Designing an antibody against an Rrf2 family regulator

An arginine on one helix of the target, an Rrf2 family transcriptional regulator from an Omnitrophica bacterium, meets both chains of our starting antibody Fv. All structures and binding outcomes here are computational estimates, and none has been measured.

Target: MKFIVRDTDYAVRALVYMAKQSLSKNKKVFTVDEVVREEGLPGRFLRKLLQTLAKRGLLVSNKGKKGGFSFLKPPASIKLTDIMEAFQGRVDITNCLLKGRPCPNKKKCILRKTLKNINKLIQRELEKITVVSLLEGR

Starting antibody: VH: EVQLVQSGGGLVQPGRSLRLSCTASGFTSSGIYISWVRQAPGKGLEWVGFIFYYEDESTTEYAASVKGRFTISRDDSKSIAYLQMNSLKTEDTAVYYCTRNNGDGAYWGQGTLVTVSS VL: DVVMTQSPLSLPVTPGEPASISCRSSQSLLGDDGGTMFDWYLQKPGQSPQLLIYLVSNRGSGVPDRFSGSGSGTDFTLKISRVEAEDVGVYYCMQIDDDDRKTFGPGTKVDIK

Modelled complex:
Amino acid sequence: MKFIVRDTDYAVRALVYMAKQSLSKNKKVFTVDEVVREEGLPGRFLRKLLQTLAKRGLLVSNKGKKGGFSFLKPPASIKLTDIMEAFQGRVDITNCLLKGRPCPNKKKCILRKTLKNINKLIQRELEKITVVSLLEGR
Amino acid sequence: EVQLVQSGGGLVQPGRSLRLSCTASGFTSSGIYISWVRQAPGKGLEWVGFIFYYEDESTTEYAASVKGRFTISRDDSKSIAYLQMNSLKTEDTAVYYCTRNNGDGAYWGQGTLVTVSS
Amino acid sequence: DVVMTQSPLSLPVTPGEPASISCRSSQSLLGDDGGTMFDWYLQKPGQSPQLLIYLVSNRGSGVPDRFSGSGSGTDFTLKISRVEAEDVGVYYCMQIDDDDRKTFGPGTKVDIK
């Protein structure tokens, strides 16, 4: 079970970098090249990640000489779960663990109920993680 | 303390194969993004290709002059990039460098001479 | 298929004097997002290349402030305000295109008169 996939991992890193620059240097617009250089990534790969985040309403994309990406949603309100949904979907351990396996008692499947409760706890903790909270965790 | 350390190289006959290695250390990234650049004796720099690798996914690109003959790969357990050179020609004779940019720095290996001669 | 050219290809200098190297690309290097992936490298005799300038005008780590870069679109310039003996070597411009392919210029050999 992969908790964080490649695209989510690099998207989180890019957004944290951008938020750090925004808060420390009041920088509002970022080119792919600036972020690529800092993270040591291929430009084409990162551009696709940022475009996806823009399609999801987390960033806005501007074209041209003074173009680039900027935050549409404030970094303090961008949750890790928002980023995960853009690239891999919501966390669901019940579907992953129980897929193709029938419950012994459909009306009182204790294992399925227990895993659903654990999933709620996981989701709740993940929703507390924001781009800004990852900066403060240095 | 970021370093790229190269090994391999040597003298080989045309049509033969050789593998170069580039070991990356001191990088904080979990992925590997390494480019290969060569320099024929007395000539300028020529990009050969790159590998971008993260866990079980990788992307490669190659210069037209080597595509189909050269393969860039990596070692799963050790931050190592490989350049496999097949069907070598005399015009492949060069010092081969591995390189990576990161922030305001650029890191280049020490270079490995490959000589393709009869 | 970006072609990079440099002028001059050979530049004899006297220590203490300024030097200027031009690089031209066959097509604009301005990206759709306003970025320009353009670097300058120095290769000193017997050494691996080292970064001087990245993203057109930013000095690399440890690079003295006598080096500066400028330009846009297709035309780029590296300037050395006062050449020193350790600046001898071959200077390369380099671009990275939208497919992450790299292209180097032919190099400018800077040498002491």

That arginine is Arg37, and it forms a salt bridge with VL Asp39. Antibody residues are marked VH or VL and numbered sequentially along each chain; unmarked residues belong to the target. Each step is made on, and compared with, the template, meaning the best design so far.

What does VH Glu57Tyr do in CDR-H2? It is predicted to be severely damaging. The glutamate lies against Arg6 and forms a salt bridge with it, whereas the variant has no reliable docked structure. Tyrosine is bulkier and uncharged, so the lost charge pairing is a plausible cause.

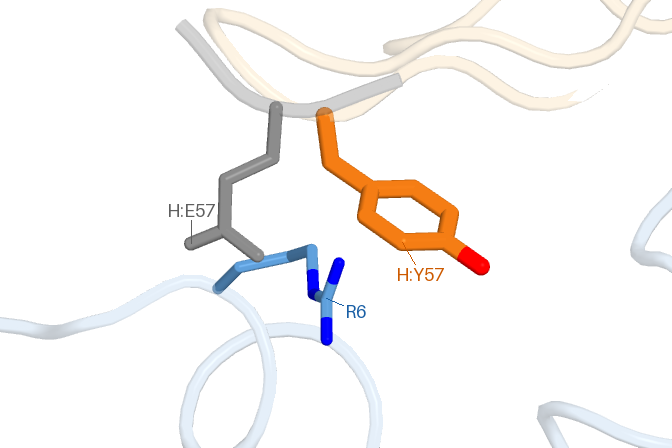
VH Glu57Tyr beside target Arg6, with the old side chain gray, the new one orange and the target blue. Here and below, any dashes link polar atoms that lie close in one sampled model; the text follows the consensus of the predictions, so the two can differ.

How do VH Phe52Tyr and VH Gly103Arg fare together? The variant is expected to be a much weaker binder. VH Phe52 nestles among Tyr10, Leu41, Pro42 and Phe45, while the VH Gly103 backbone hydrogen-bonds to Arg37. The variant cannot be placed with confidence. A hydroxyl in a greasy patch or a new positive charge near Arg37 could each be responsible.

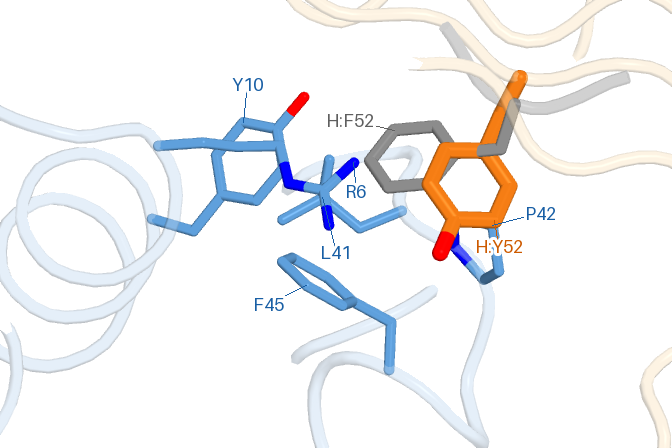
VH Phe52Tyr with target Arg6, Tyr10, Leu41, Pro42 and Phe45.

What about VH Tyr33Ile with VL Leu55Lys? These substitutions are expected to reduce affinity sharply. The tyrosine ring covers Leu41 and Pro42, and the leucine rests on the target's Asp33. Lysine might seem a natural partner for that acid, but no dependable complex emerges, and its effect cannot be separated from losing the ring.

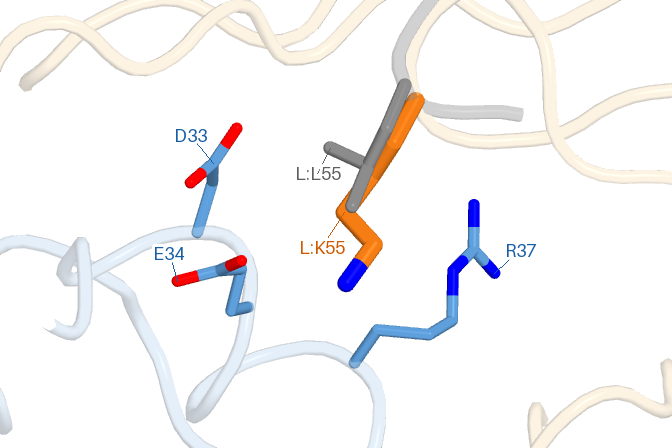
VL Leu55Lys near target Asp33, Glu34 and Arg37.

What happens with the neighboring substitutions VL Tyr54Glu and VL Leu55Gly? The pair is predicted to be very damaging. VL Tyr54, a framework residue, leans on Arg37, and VL Leu55 on the target's Asp33. The variant's binding mode is uncertain. Removing both packing surfaces may cost more than an acid near Arg37 can repay.

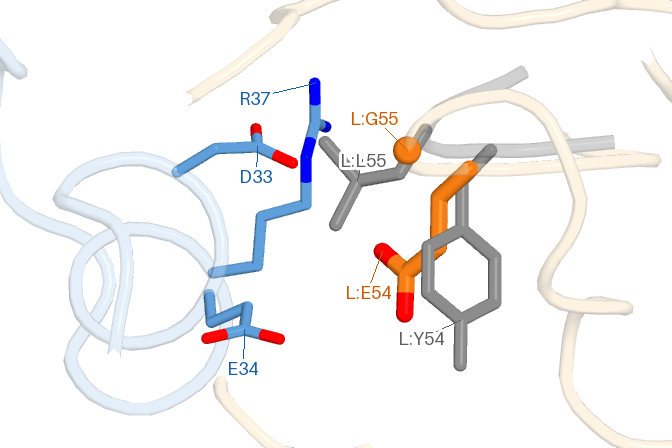
VL Tyr54Glu and VL Leu55Gly with target Asp33, Glu34 and Arg37.

How does CDR-L1 respond to VL Leu30Asn and VL Gly31Ser? They are predicted to be tolerated, with little net change. The leucine touches Lys65, but neither new residue makes a lasting contact. Nearby, VL Asp33 trades its hydrogen bond to the Val32 backbone for a salt bridge with Arg47, which may offset the losses. The starting design remains the template.

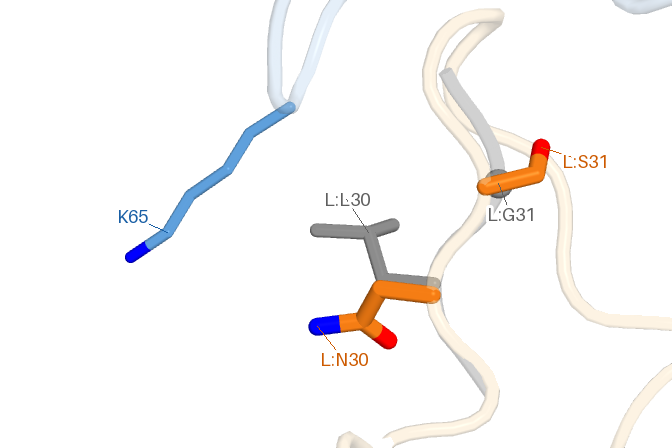
VL Leu30Asn and VL Gly31Ser near target Lys65.

What comes of combining VL Thr36Ser with VL Asn58Lys? The combination is expected to enhance affinity. Serine keeps the threonine's backbone hydrogen bond to the target's Asp33. The asparagine has no stable partner, whereas the longer, positive lysine forms a salt bridge with Glu34. VL Leu55 also gains contact with Arg37, and CDR-L1 loses its hold on Lys65 while shifting along Val32, Gly67 and Gly68. The salt bridge is an appealing explanation, though neither substitution is tested alone. Both enter the template.

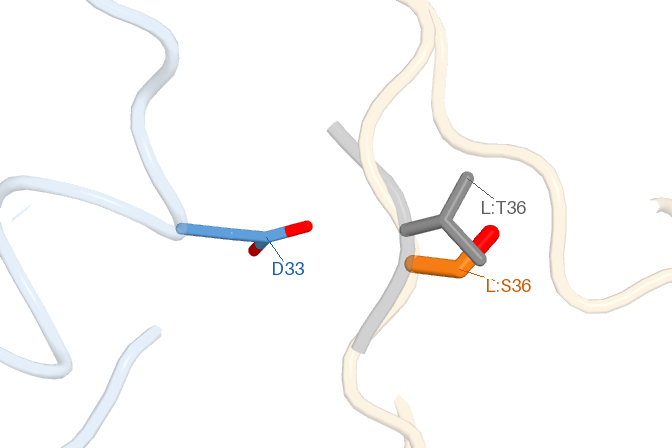
VL Thr36Ser beside target Asp33.

What does VL Met37Tyr bring to CDR-L1? It is predicted to be advantageous. Methionine touches only the target's Asp33; tyrosine spreads across Asp33, Val36 and Arg37 and adds a backbone hydrogen bond to that aspartate. CDR-H3 gains hydrogen bonds too, from VH Asn102 to the Glu38 backbone and from the VH Gly105 backbone to Arg37. The broad ring probably fits this helix face better and helps seat both chains. It joins the template.

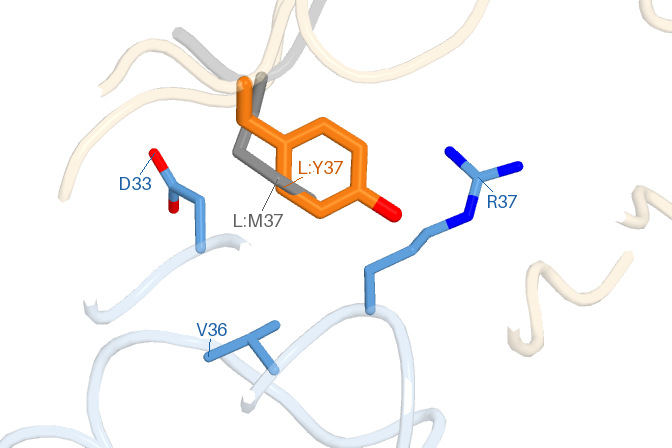
VL Met37Tyr with target Asp33, Val36 and Arg37.

Does VL Asp32Asn make a difference? Predicted affinity is essentially unchanged. Both residues bond to Gly64 backbone to backbone, which likely makes the charge dispensable. Elsewhere, VL Tyr37 gains a hydrogen bond to Arg37, while VH Asp56 loses its salt bridge with Lys2 and VH Glu57 its packing on Arg6. The template keeps its aspartate.

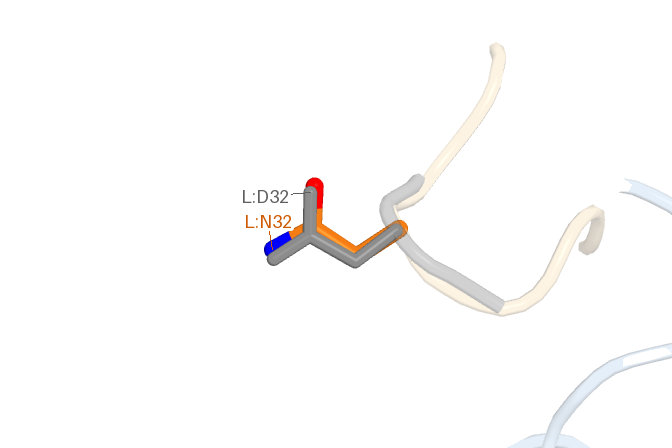
VL Asp32Asn, with no target residue near enough to draw.

How does VH Asn101Arg play out in CDR-H3? A far weaker binder is expected. The small, neutral asparagine sits against Arg37, and its replacement leaves no trustworthy model of the complex. A long positive side chain could both crowd and repel the target's arginine.

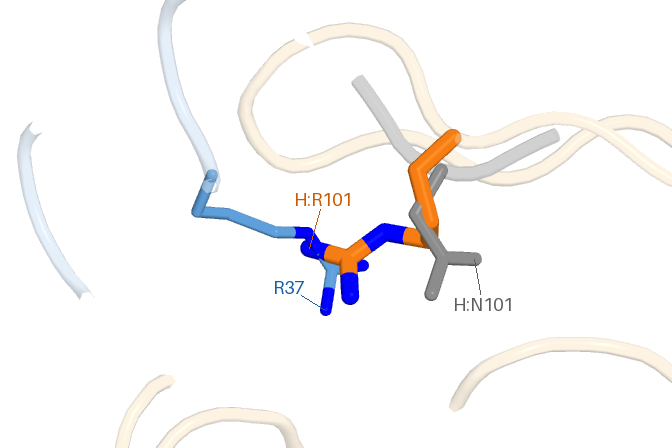
VH Asn101Arg near target Arg37, with the variant overlaid on the template's pose.

What is the effect of VH Gly31Ser with VL Tyr37Leu? Together they are expected to reduce affinity greatly. The serine packs against Tyr10 and hydrogen-bonds to it, where glycine uses its backbone. Leucine retains contact with the target's Asp33 and Val36, but loses Arg37 and the backbone hydrogen bond. The CDR-H3 bonds that arrived with tyrosine disappear too, outweighing, it seems, new VH contacts with Gly40 and Arg6. This suggests that the ring matters, although the serine may share the blame.

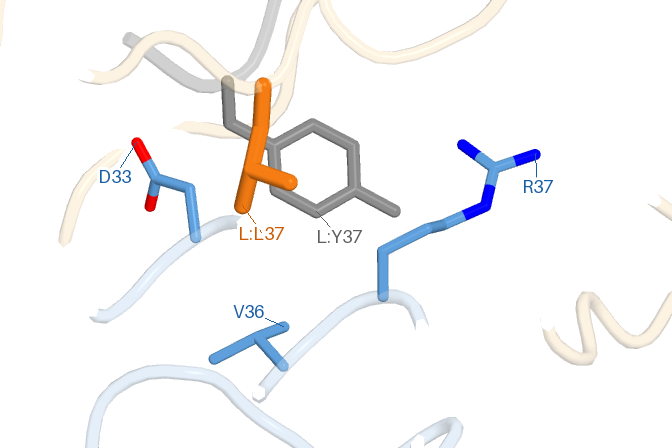
VL Tyr37Leu with target Asp33, Val36 and Arg37.

And if VL Tyr37Leu is paired with VL Asp100Met? The prediction is for a heavily damaging change. Besides removing the ring, it replaces a CDR-L3 aspartate that touches Pro42 and hydrogen-bonds to the backbone of Gly43 and Arg44. Methionine is poorly equipped for such bonds, but without a credible docked structure, the loss cannot be assigned to either substitution.

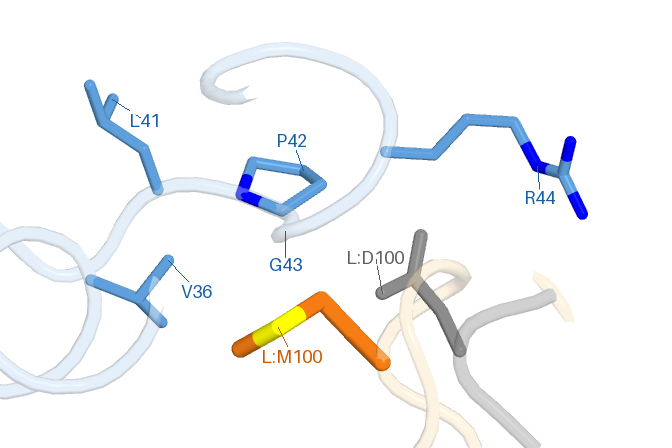
VL Asp100Met with target Val36, Leu41, Pro42, Gly43 and Arg44.

What does VL Asp100Ser do by itself? It is expected to reduce affinity drastically. No convincing binding mode survives, so altering this position alone is enough to upset the model. Gly43 and Arg44 begin a helix, where exposed backbone amides typically welcome a negative charge. Serine is probably too short, and too weak a partner, to stand in.

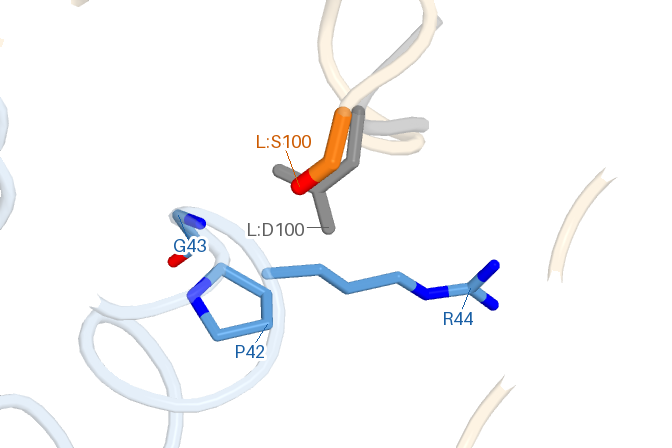
VL Asp100Ser near target Pro42, Gly43 and Arg44, overlaid on the template's pose.

What follows from lengthening a CDR-L1 acid with VL Asp33Glu? The substitution is predicted to be tolerated, without a clear gain. Aspartate contacts Thr31, Gly67, Gly68 and the Val32 backbone. Glutamate instead hydrogen-bonds to Gln51 and the Gly68 backbone and lies against Gly68 and Phe69, while VL Leu30 regains Lys65. The exchange looks roughly even, and the template stands.

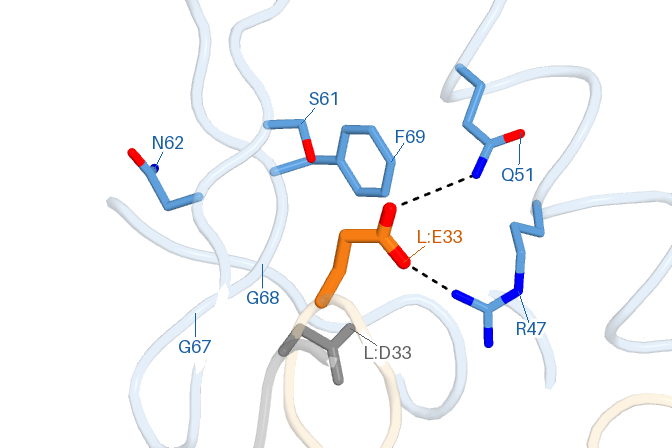
VL Asp33Glu with target Arg47, Gln51, Gly67, Gly68 and Phe69.

How do VH Phe52Trp and VL Asp100Glu work together? This variant is expected to be a much weaker binder. Each substitution keeps the original chemistry but enlarges it, and the antibody's placement becomes unreliable. Tryptophan may overfill the patch around Tyr10 and Phe45, or glutamate may overshoot the Gly43 and Arg44 backbone.

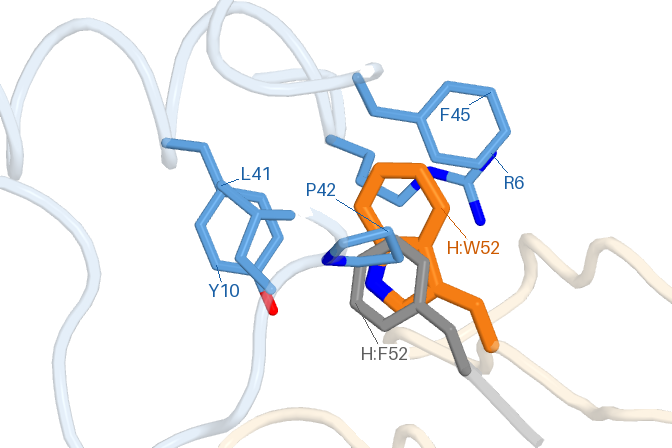
VH Phe52Trp with target Arg6, Tyr10, Leu41, Pro42 and Phe45.

The best design overall carries VL Thr36Ser, VL Met37Tyr and VL Asn58Lys. Its interface is confidently modelled, and it is expected to be a much stronger binder than the starting antibody.

Final antibody: VH: EVQLVQSGGGLVQPGRSLRLSCTASGFTSSGIYISWVRQAPGKGLEWVGFIFYYEDESTTEYAASVKGRFTISRDDSKSIAYLQMNSLKTEDTAVYYCTRNNGDGAYWGQGTLVTVSS VL: DVVMTQSPLSLPVTPGEPASISCRSSQSLLGDDGGSYFDWYLQKPGQSPQLLIYLVSKRGSGVPDRFSGSGSGTDFTLKISRVEAEDVGVYYCMQIDDDDRKTFGPGTKVDIK

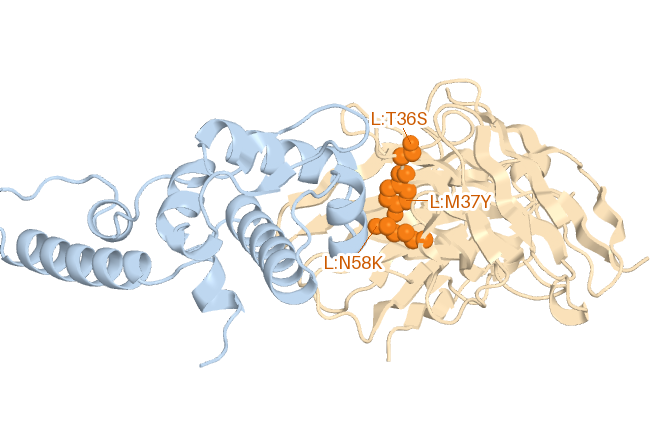
The final complex, with the target pale blue, the antibody pale orange and the changed side chains as orange spheres.

So what does this target want? Around Arg37, the predictions favor packing from VL Tyr37 and VL Tyr54, charge pairing from VL Asp39, and small CDR-H3 residues such as VH Asn101 and VH Gly103. Along the same helix, they favor a design with VL Leu55 for packing and a positive VL Lys58 facing Glu34. The patch of Tyr10, Leu41, Pro42 and Phase-adjacent residues is best left to the original rings, with VH Phe52 reaching Phe45 and VH Tyr33 covering Leu41 and Pro42, though neither is varied alone.

The predictions also favor acids at VH position 57, opposite Arg6, and VL position 100, where aspartate meets the Gly43 and Arg44 backbone. VL positions 30 to 33 appear more forgiving. They argue against removing those anchoring acids, stripping away aromatic packing, or putting another arginine next to Arg37.